Researcher: The surface this antibody Fv covers, on a lipocalin-like domain-containing protein from the Pseudomonas fluorescens group, is a patch of loops with adjoining helix and strand.

The target is: MKLTNPSQTLKPLVCELIGAWRLIEYSVVPLSSPTKHHPLGTRPEGLIIYEQHFMAVHIAGNPLATTAIARQPMAYSGHYTYDERNAVITHHIQLSTYEAWANTDQCRHISIEGNRLQLRSVNPITQDDQAVHATLVWEKQA

The starting antibody is: VH: QVQLQQSDAELVKPGASVKISCKASGYTFTDYHIHWVKQKPEQGLEWIGYIDPGDGDTKYNEKFKGKATLTADKSSSTAYMQLNSLTSEDSAVYFCKMIQKGYWGQGTTLTVSS VL: DIVMTQSQKFMSTSLGNRVSVTCKASQNIYNLLAWFQQKPGQSPKTLIYSASNRHSGVPDRFTGSGSGTDFTLTINNVQSEDLAEYFCQQLLIIPYTFGGGTKLEIK

Structure prediction before any mutation:
């Protein structure tokens, strides 16, 4: 069996990003605890769209969640830039339902393997005033 | 407009308790935590704790466990901080605040004097 | 607890100048740092969140920079209304500790 060296895996190209992706996993790990949580449960719903210059995302909330952030939808849009060397995508957010992100940059570690896209927080994000690292896994739509 | 309106200044005797209120308006009260901060002249700012008004969950700075008790009333959109067994060391200005929205209450001055 | 250190207690400057207020964390806090302005007799006002993002209504002459352990609030073109005390706060892990403050005087 041949093992692929991760450092030799093709870094995502912008053309691989173009299109629509369905959310299949939303997980967080708090800085205060090693325990992984799924704020949107086992069947999260969301859509992220990349076109050549713009991106948009909409993630449905869980209306039965006990916390306010998990109940509310998250949607934002703007431009993006991609640093191929470091595999970091930056969302230059213009509009956001989460007001603190409007007109800010949000950096994500990005990887693409087959039809799966992973976006992972570079800096911790804040959820319910607690720092977490978030990982979102997306699947390409036909 | 988001506002956090705090109760008036208090002058109390040592050993008493006091309950400071923080009434929120301009947003959905249960959507954000309310944090409490102590400020003494010359000694700066200390974070006391927060409450989630949605389910009543609280987190405290260990220094204030037993001293402060945080509660919230959804029907009046009001958070409360009770301070027990007051001493002169509790004399300070107390603020409520929101981190996510970046707003501060106007402060409540507590003077503990015999 | 994470110790936040503002090494300059007082700073003095003239109108139109540029000043830099520094804040050092005792451990990596990534970009989870906020800056506040407190004018005499008033409650604090949020200036910067997440190290570099200006809060709504804050003039663009206020900029935040840094990550990890070393952070800077820069005030360009200092105005008379910038007479205040400036505090940092870390928001990584409770207790969410504050720096000791830096008082800015304007000659």
């Amino acid at each position: 069996m041949k093992l692929t060296n991760p450092s030799q895996t093709l870094k995502p190209l912008v053309c691989e990003l173009i299109g629509a992706w369905r959310l299949i996993e939303y997980s967080v790990v708090p800085l205060s605890s090693p325990t992984k949580h799924h704020p949107l449960g086992t069947r999260p719903e969301g859509l992220i769209i990349y076109e050549q210059h713009f991106m948009a995302v909409h993630i449905a909330g869980n209306p039965l969640a006990t916390t306010a952030i998990a109940r509310q939808p998250m949607a934002y849009s703007g431009h993006y830039t991609y640093d191929e060397r470091n595999a970091v995508i930056t969302h230059h957010i213009q509009l956001s339902t989460y007001e603190a992100w409007a007109n800010t940059d949000q950096c994500r570690h990005i990887s693409i393997e087959g039809n799966r896209l992973q976006l992972r927080s570079v800096n911790p994000i804040t959820q319910d005033d607690q720092a977490v690292h978030a990982t979102l896994v997306w699947e390409k739509q036909a | 407009q988001v506002q956090l309106q705090q109760s008036d200044a208090e002058l109390v005797k040592p050993g008493a308790s006091v309950k400071i209120s923080c009434k929120a308006s301009g947003y959905t009260f249960t959507d954000y935590h309310i944090h409490w901060v102590k400020q003494k002249p010359e000694q700066g700012l200390e974070w006391i704790g927060y409450i989630d008004p949605g389910d009543g969950d609280t987190k405290y700075n260990e220094k204030f466990k037993g001293k402060a008790t945080l509660t919230a009333d959804k029907s009046s959109s009001t958070a409360y901080m009770q301070l027990n067994s007051l001493t002169s060391e509790d004399s300070a200005v107390y603020f409520c605040k929101m981190i996510q929205k970046g707003y501060w209450g106007q402060g409540t001055t507590l003077t503990v004097s015999s | 607890d994470i110790v936040m250190t503002q090494s300059q207690k007082f700073m003095s400057t003239s109108l139109g100048n540029r000043v830099s207020v520094t804040c050092k964390a005792s451990q990596n806090i990534y970009n989870l740092l906020a800056w506040f302005q407190q004018k005499p007799g008033q409650s604090p006002k949020t200036l910067i969140y997440s190290a570099s993002n200006r809060h709504s209504g804050v003039p663009d002459r206020f900029t935040g920079s840094g990550s990890g352990t070393d952070f800077t609030l820069t005030i360009n073109n200092v105005q008379s209304e910038d007479l205040a005390e400036y505090f940092c706060q870390q928001l990584l892990i409770i207790p969410y500790t504050f720096g000791g403050g830096t008082k800015l005087e304007i000659k």

Modeller: All structures and outcomes here come from computation, with no measured affinity behind them. Numbering runs sequentially along each chain, and each design is compared with the parent sequence, the best so far.

Researcher: What comes of heavy-chain histidine 33 to arginine with light-chain leucine 32 to alanine?

Modeller: The pair is predicted to diminish binding sharply. In CDR-H1, His33 hydrogen-bonds to target Asp129 and the Asp128 backbone, while Leu32 in CDR-L1 rests against target Pro124. Arginine might seem suited to those acids, but the design cannot be placed reliably, and neither substitution can be blamed alone.

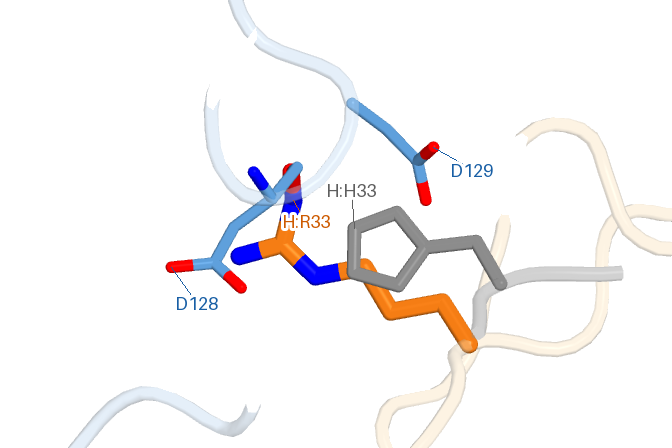
Heavy-chain histidine 33 to arginine, with the old side chain gray, the new one orange, and target Asp128 and Asp129 blue. Dashes in these pictures mark polar contacts in a single prediction; some don't hold up in repeat predictions, and the text doesn't count them.

Researcher: And light-chain leucine 91 to valine with tyrosine 96 to asparagine?

Modeller: These CDR-L3 substitutions are predicted to diminish binding greatly. Leu91 only grazes target Ala131, but Tyr96 hydrogen-bonds to the backbone of target Asp129. Asparagine may be too short to reach it, though there is no dependable pose to check.

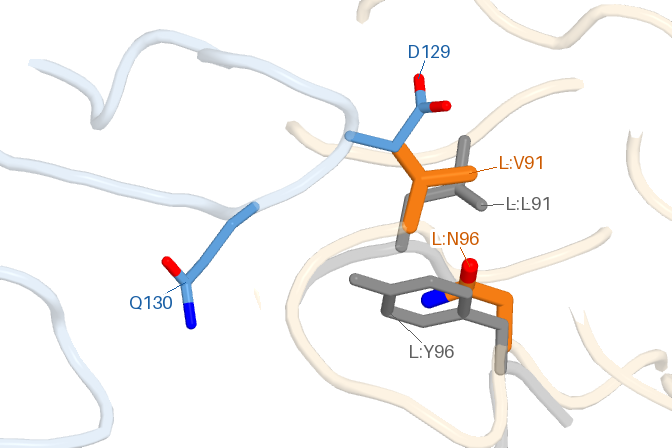
Light-chain tyrosine 96 to asparagine and leucine 91 to valine, with target Asp129 and Gln130.

Researcher: What about heavy-chain isoleucine 99 to phenylalanine?

Modeller: That is predicted to diminish binding. This CDR-H3 isoleucine just brushes target Asp129. With phenylalanine the complex becomes uncertain, perhaps because the ring lacks room.

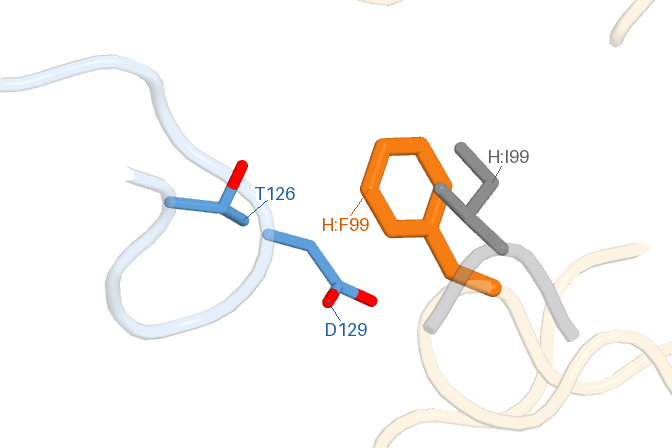
Heavy-chain isoleucine 99 to phenylalanine, with target Thr126 and Asp129.

Researcher: How does heavy-chain histidine 33 to tyrosine fare?

Modeller: Predicted binding diminishes steeply. No trustworthy pose remains, and the larger ring plausibly cannot reproduce histidine's hydrogen bonds to target Asp128 and Asp129.

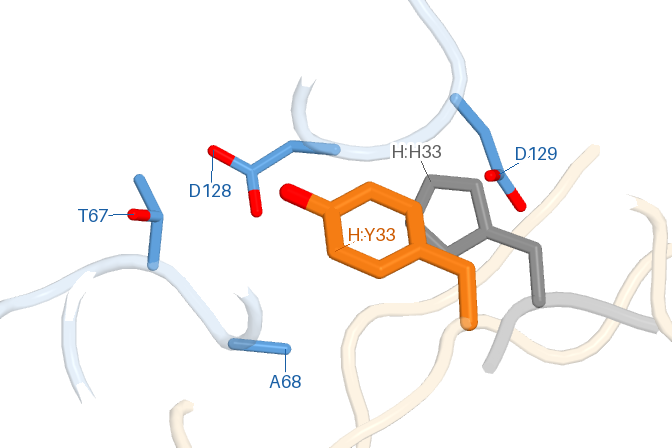
Heavy-chain histidine 33 to tyrosine, with target Thr67, Ala68, Asp128 and Asp129.

Researcher: And heavy-chain isoleucine 99 to serine with light-chain leucine 91 to tyrosine?

Modeller: Together they are predicted to diminish binding. Ser99 gains a hydrogen bond to target Asp129, and Tyr91 skims target Thr126. Among other shifts, however, heavy-chain Tyr50 loses its bond to target Gln130 and light-chain Leu32 stops packing against target Pro124, which may outweigh the gain.

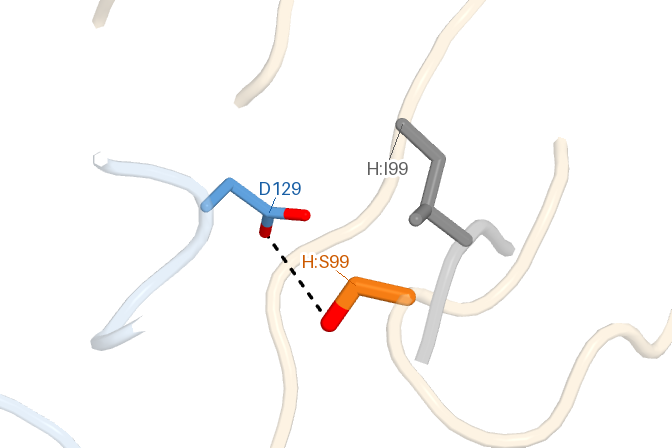
Heavy-chain isoleucine 99 to serine, with target Asp129.

Researcher: What of light-chain tyrosine 30 to arginine with tyrosine 96 to asparagine?

Modeller: This design is predicted to diminish binding severely. It gives up the CDR-L1 ring that lies against target Leu31 and Pro124, along with the hydroxyl that bonds to target Asp129. Where the new side chains would sit is unresolved.

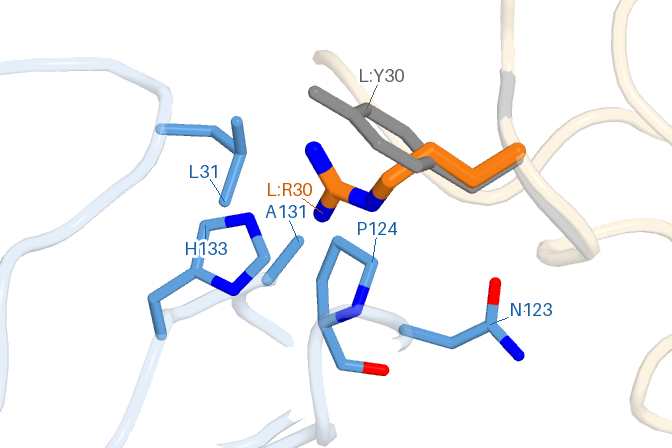
Light-chain tyrosine 30 to arginine, overlaid on the parent sequence's pose, with target Leu31, Asn123, Pro124, Ala131 and His133.

Researcher: And heavy-chain lysine 101 to arginine with light-chain tyrosine 96 to glutamine?

Modeller: Modelled binding is greatly diminished. Lys101 in CDR-H3 forms a salt bridge with target Glu99, and although arginine keeps the charge, no credible pose emerges. Every design replacing light-chain Tyr96 fares badly, suggesting its hydrogen bond matters, but none changes it alone.

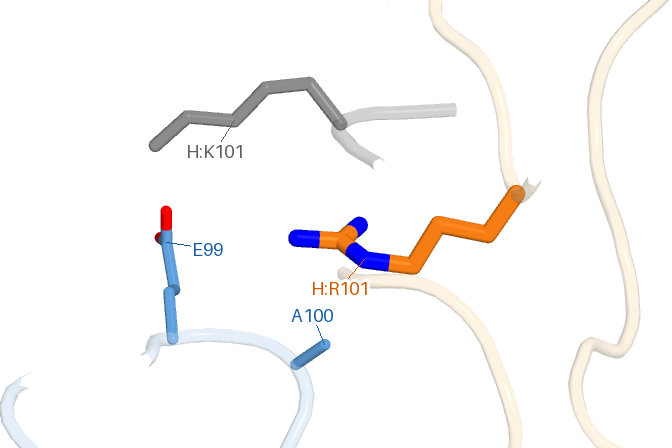
Heavy-chain lysine 101 to arginine, overlaid on the parent sequence's pose, with target Glu99 and Ala100.

Researcher: What does light-chain tyrosine 49 to phenylalanine do?

Modeller: It is predicted to diminish binding. This framework ring still sits against target Ala100, but without the hydroxyl it cannot bond to that residue's backbone. New contacts elsewhere, including a salt bridge from heavy-chain Asp52 to target Arg71, apparently do not compensate.

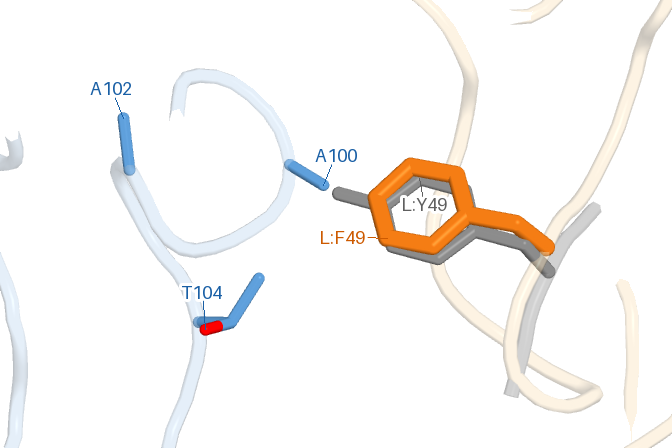
Light-chain tyrosine 49 to phenylalanine, with target Ala100, Ala102 and Thr104.

Researcher: And heavy-chain histidine 33 to asparagine?

Modeller: This substitution is predicted to boost binding, and it enters the parent sequence. Asparagine keeps the hydrogen bonds to target Asp129 and the Asp128 backbone while shedding histidine's packing. Given the arginine and tyrosine results, a compact hydrogen-bond donor seems to fit best. Heavy-chain Asp52 now lies near target Asp128, bringing two negative charges together.

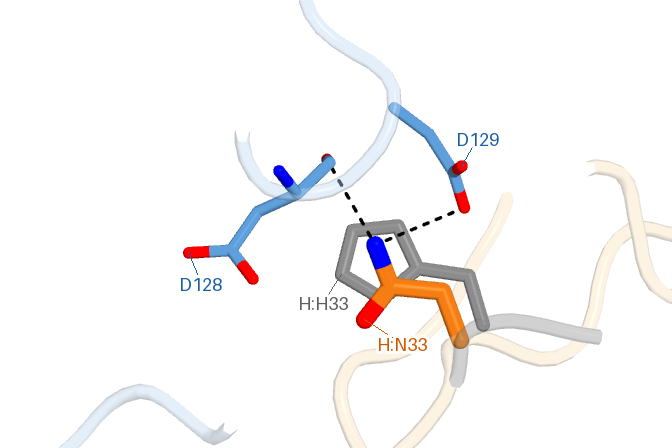
Heavy-chain histidine 33 to asparagine, with target Asp128 and Asp129.

Researcher: What about heavy-chain aspartate 52 to asparagine with light-chain isoleucine 93 to leucine?

Modeller: Predicted binding gets a boost, and both are carried forward. Neutral Asn52 in CDR-H2 removes the like-charge pairing with target Asp128. In CDR-L3, Leu93 nestles against target Leu31 and Ser32, where isoleucine hardly reaches Leu31. Less repulsion, better packing or both could be responsible.

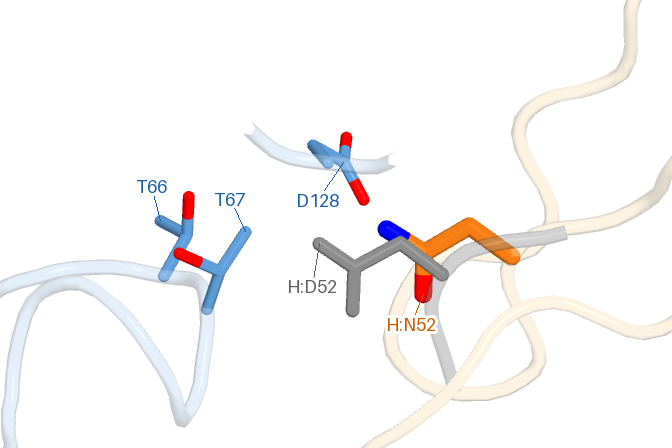
Heavy-chain aspartate 52 to asparagine, with target Thr66, Thr67 and Asp128.

Researcher: And heavy-chain isoleucine 99 to arginine with light-chain leucine 92 to tyrosine?

Modeller: They are predicted to diminish binding markedly. Arg99 only grazes target Asp129, forming no salt bridge, and Tyr92 in CDR-L3 meets target Leu31 as leucine does. Light-chain Asn31 and Asn53 lose their packing with target Asn123 and Thr104, respectively, which hardly explains so large a drop.

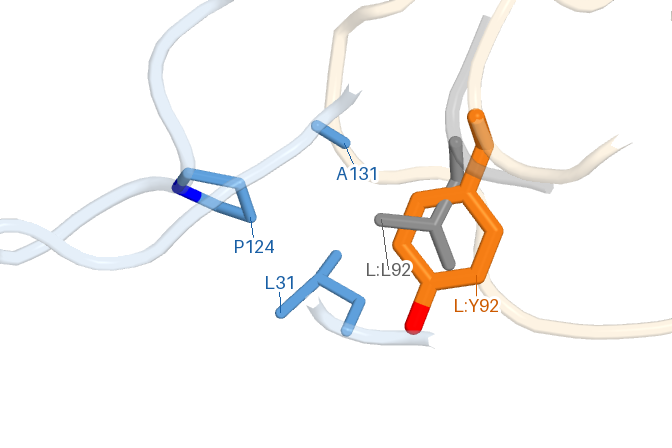
Light-chain leucine 92 to tyrosine, with target Leu31, Pro124 and Ala131.

Researcher: How about heavy-chain isoleucine 99 to aspartate with light-chain leucine 93 to phenylalanine?

Modeller: Binding is predicted to diminish sharply. Phe93 keeps the packing against target Leu31 and Ser32, and heavy-chain Gln100 even gains hydrogen bonds to target Asp129, so the contacts do not account for it. Placing an acid near target Asp129 may be costly.

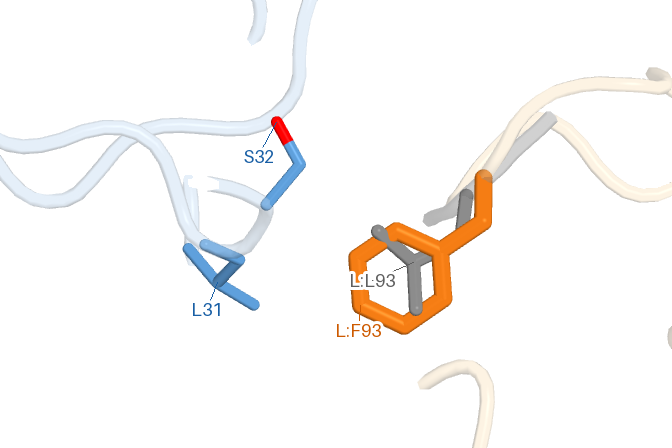
Light-chain leucine 93 to phenylalanine, with target Leu31 and Ser32.

Researcher: And heavy-chain isoleucine 99 to threonine with light-chain leucine 92 to tyrosine?

Modeller: This pair is also predicted to diminish binding greatly. Thr99 stays marginal to target Asp129 and Tyr92 adds contact with target Pro124, but light-chain Tyr49 and Asn31 lose their hold on target Ala100 and Asn123. Either substitution might shift how the light chain sits.

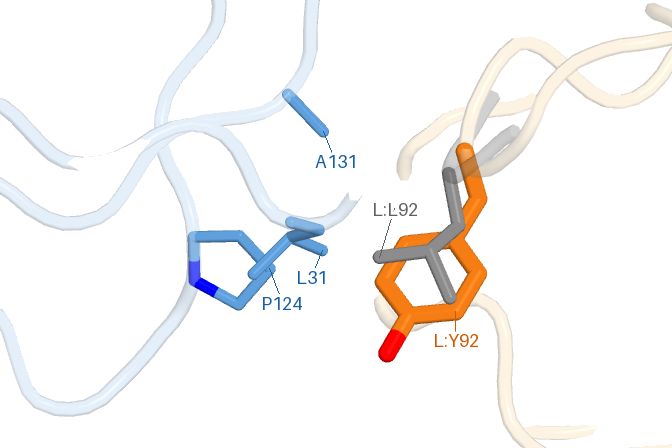
Light-chain leucine 92 to tyrosine, with target Leu31, Pro124 and Ala131.

Researcher: What follows from heavy-chain tyrosine 50 to histidine with light-chain leucine 93 to aspartate?

Modeller: Predicted binding is essentially unchanged, and the parent sequence stays. His50 in CDR-H2 lacks tyrosine's bond to target Gln130, Asp93 lacks leucine's packing with target Leu31 and Ser32, and heavy-chain Asn33 loses a bond to target Asp128. Why these losses cost so little is unclear.

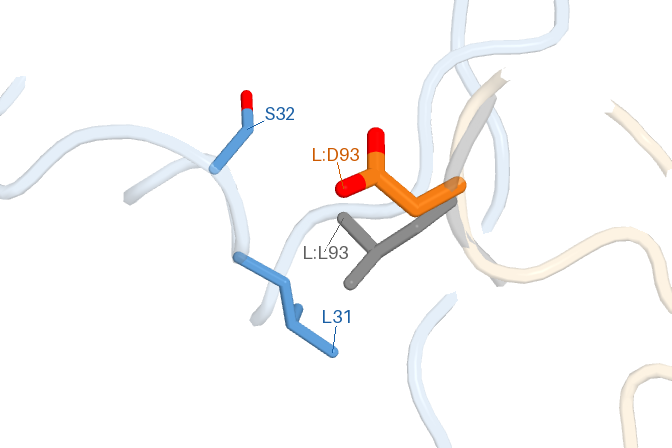
Light-chain leucine 93 to aspartate, with target Leu31 and Ser32.

Researcher: And light-chain histidine 55 to tyrosine with isoleucine 94 to phenylalanine?

Modeller: The two are predicted to boost binding and join the parent sequence. Neither old residue touches the target consistently, nor does Tyr55 in CDR-L2. Phe94 in CDR-L3 lies against target Ser32 and Gln130, and its backbone hydrogen-bonds to that serine, making it the likelier contributor. Elsewhere, heavy-chain Asn52 and Asp55 gain bonds to target Thr66, while some light-chain contacts go, including Tyr49's bond to target Ala100.

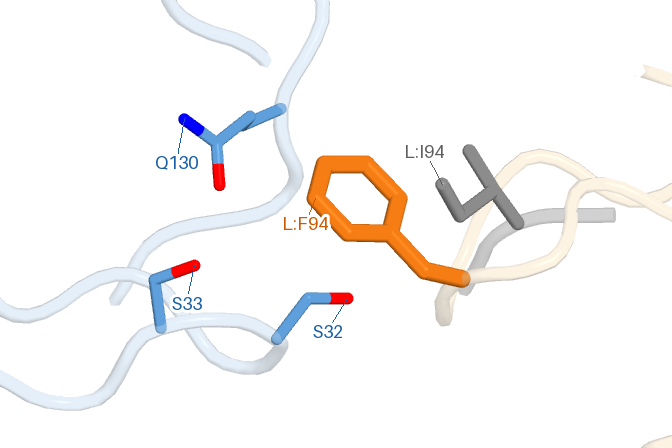
Light-chain isoleucine 94 to phenylalanine, with target Ser32, Ser33 and Gln130.

Researcher: What about light-chain tyrosine 55 to phenylalanine with phenylalanine 94 to proline?

Modeller: That design is predicted to diminish binding. Position 55 still makes no lasting contact, and Pro94 loses the ring's packing and the backbone bond to target Ser32. This fits a role for Phe94 without isolating it.

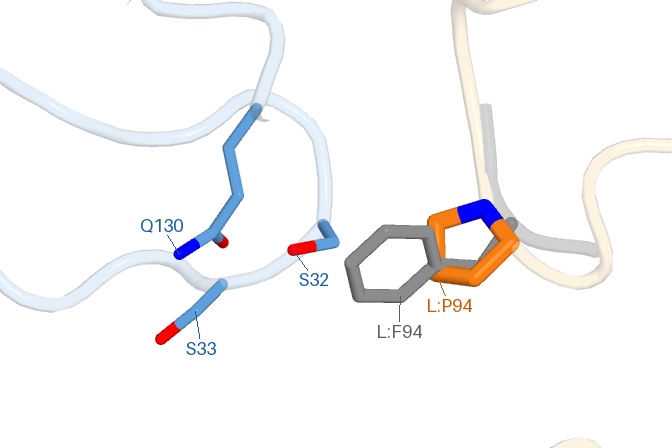
Light-chain phenylalanine 94 to proline, with target Ser32, Ser33 and Gln130.

Researcher: And light-chain leucine 32 to phenylalanine?

Modeller: Predicted binding holds about level, so leucine stays. The ring packs against target Pro124, Ile125 and Ala131, where leucine now makes only glancing contact. Heavy-chain Asn52 loses its bond to target Thr66, possibly cancelling the gain.

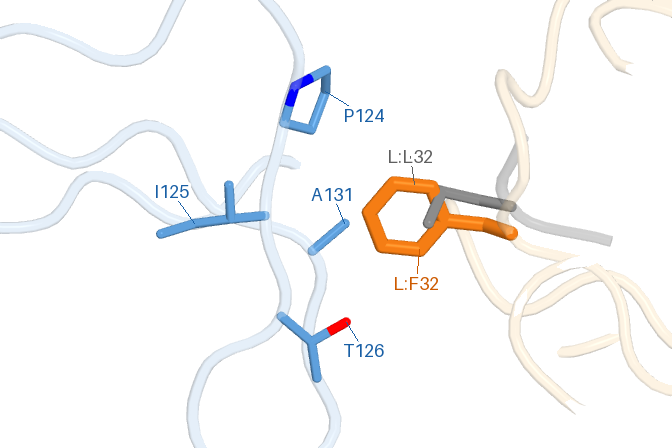
Light-chain leucine 32 to phenylalanine, with target Pro124, Ile125, Thr126 and Ala131.

Researcher: Which design is best overall?

Modeller: It carries heavy-chain Asn33 and Asn52 with light-chain Tyr55, Leu93 and Phe94. Together they are predicted to boost binding greatly over the start, with a confidently modelled interface.

Its sequence is: VH: QVQLQQSDAELVKPGASVKISCKASGYTFTDYNIHWVKQKPEQGLEWIGYINPGDGDTKYNEKFKGKATLTADKSSSTAYMQLNSLTSEDSAVYFCKMIQKGYWGQGTTLTVSS VL: DIVMTQSQKFMSTSLGNRVSVTCKASQNIYNLLAWFQQKPGQSPKTLIYSASNRYSGVPDRFTGSGSGTDFTLTINNVQSEDLAEYFCQQLLLFPYTFGGGTKLEIK

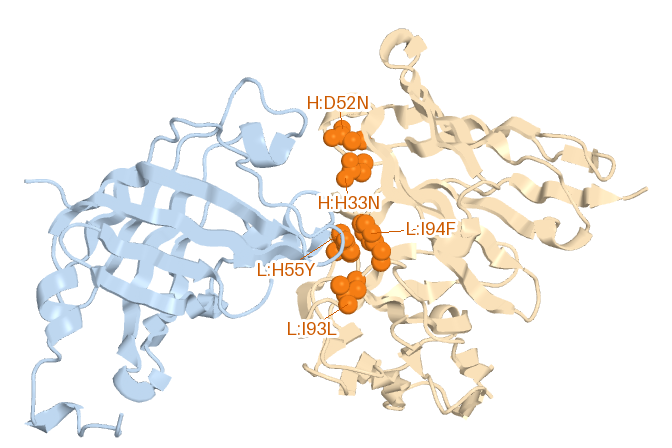
The final complex, with the target pale blue, the binder pale orange and side chains that differ from the start as orange spheres.

Researcher: What does this target want from a binder?

Modeller: The predictions favor neutral hydrogen-bond donors around the target's acidic Asp128 and Asp129: a compact asparagine at heavy-chain 33, supported by heavy-chain His35 and light-chain Tyr96. Nearby, they favor an uncharged heavy-chain Asn52, which joins heavy-chain Asp55 in bonding to target Thr66. Over target Leu31, Ser32 and Pro124, the best design places hydrophobic and aromatic side chains, namely light-chain Tyr30, Leu92, Leu93 and Phe94, although one paired design tolerates aspartate at 93. Against target Ala100, light-chain 49 does better as tyrosine than phenylalanine.

The predictions argue against bulky residues at heavy-chain 33 and, mostly from paired substitutions, against replacing light-chain Tyr96 or heavy-chain Ile99. That isoleucine scarcely meets the target, yet every design changing it fares worse, so sparse contact does not mean a position is free to change.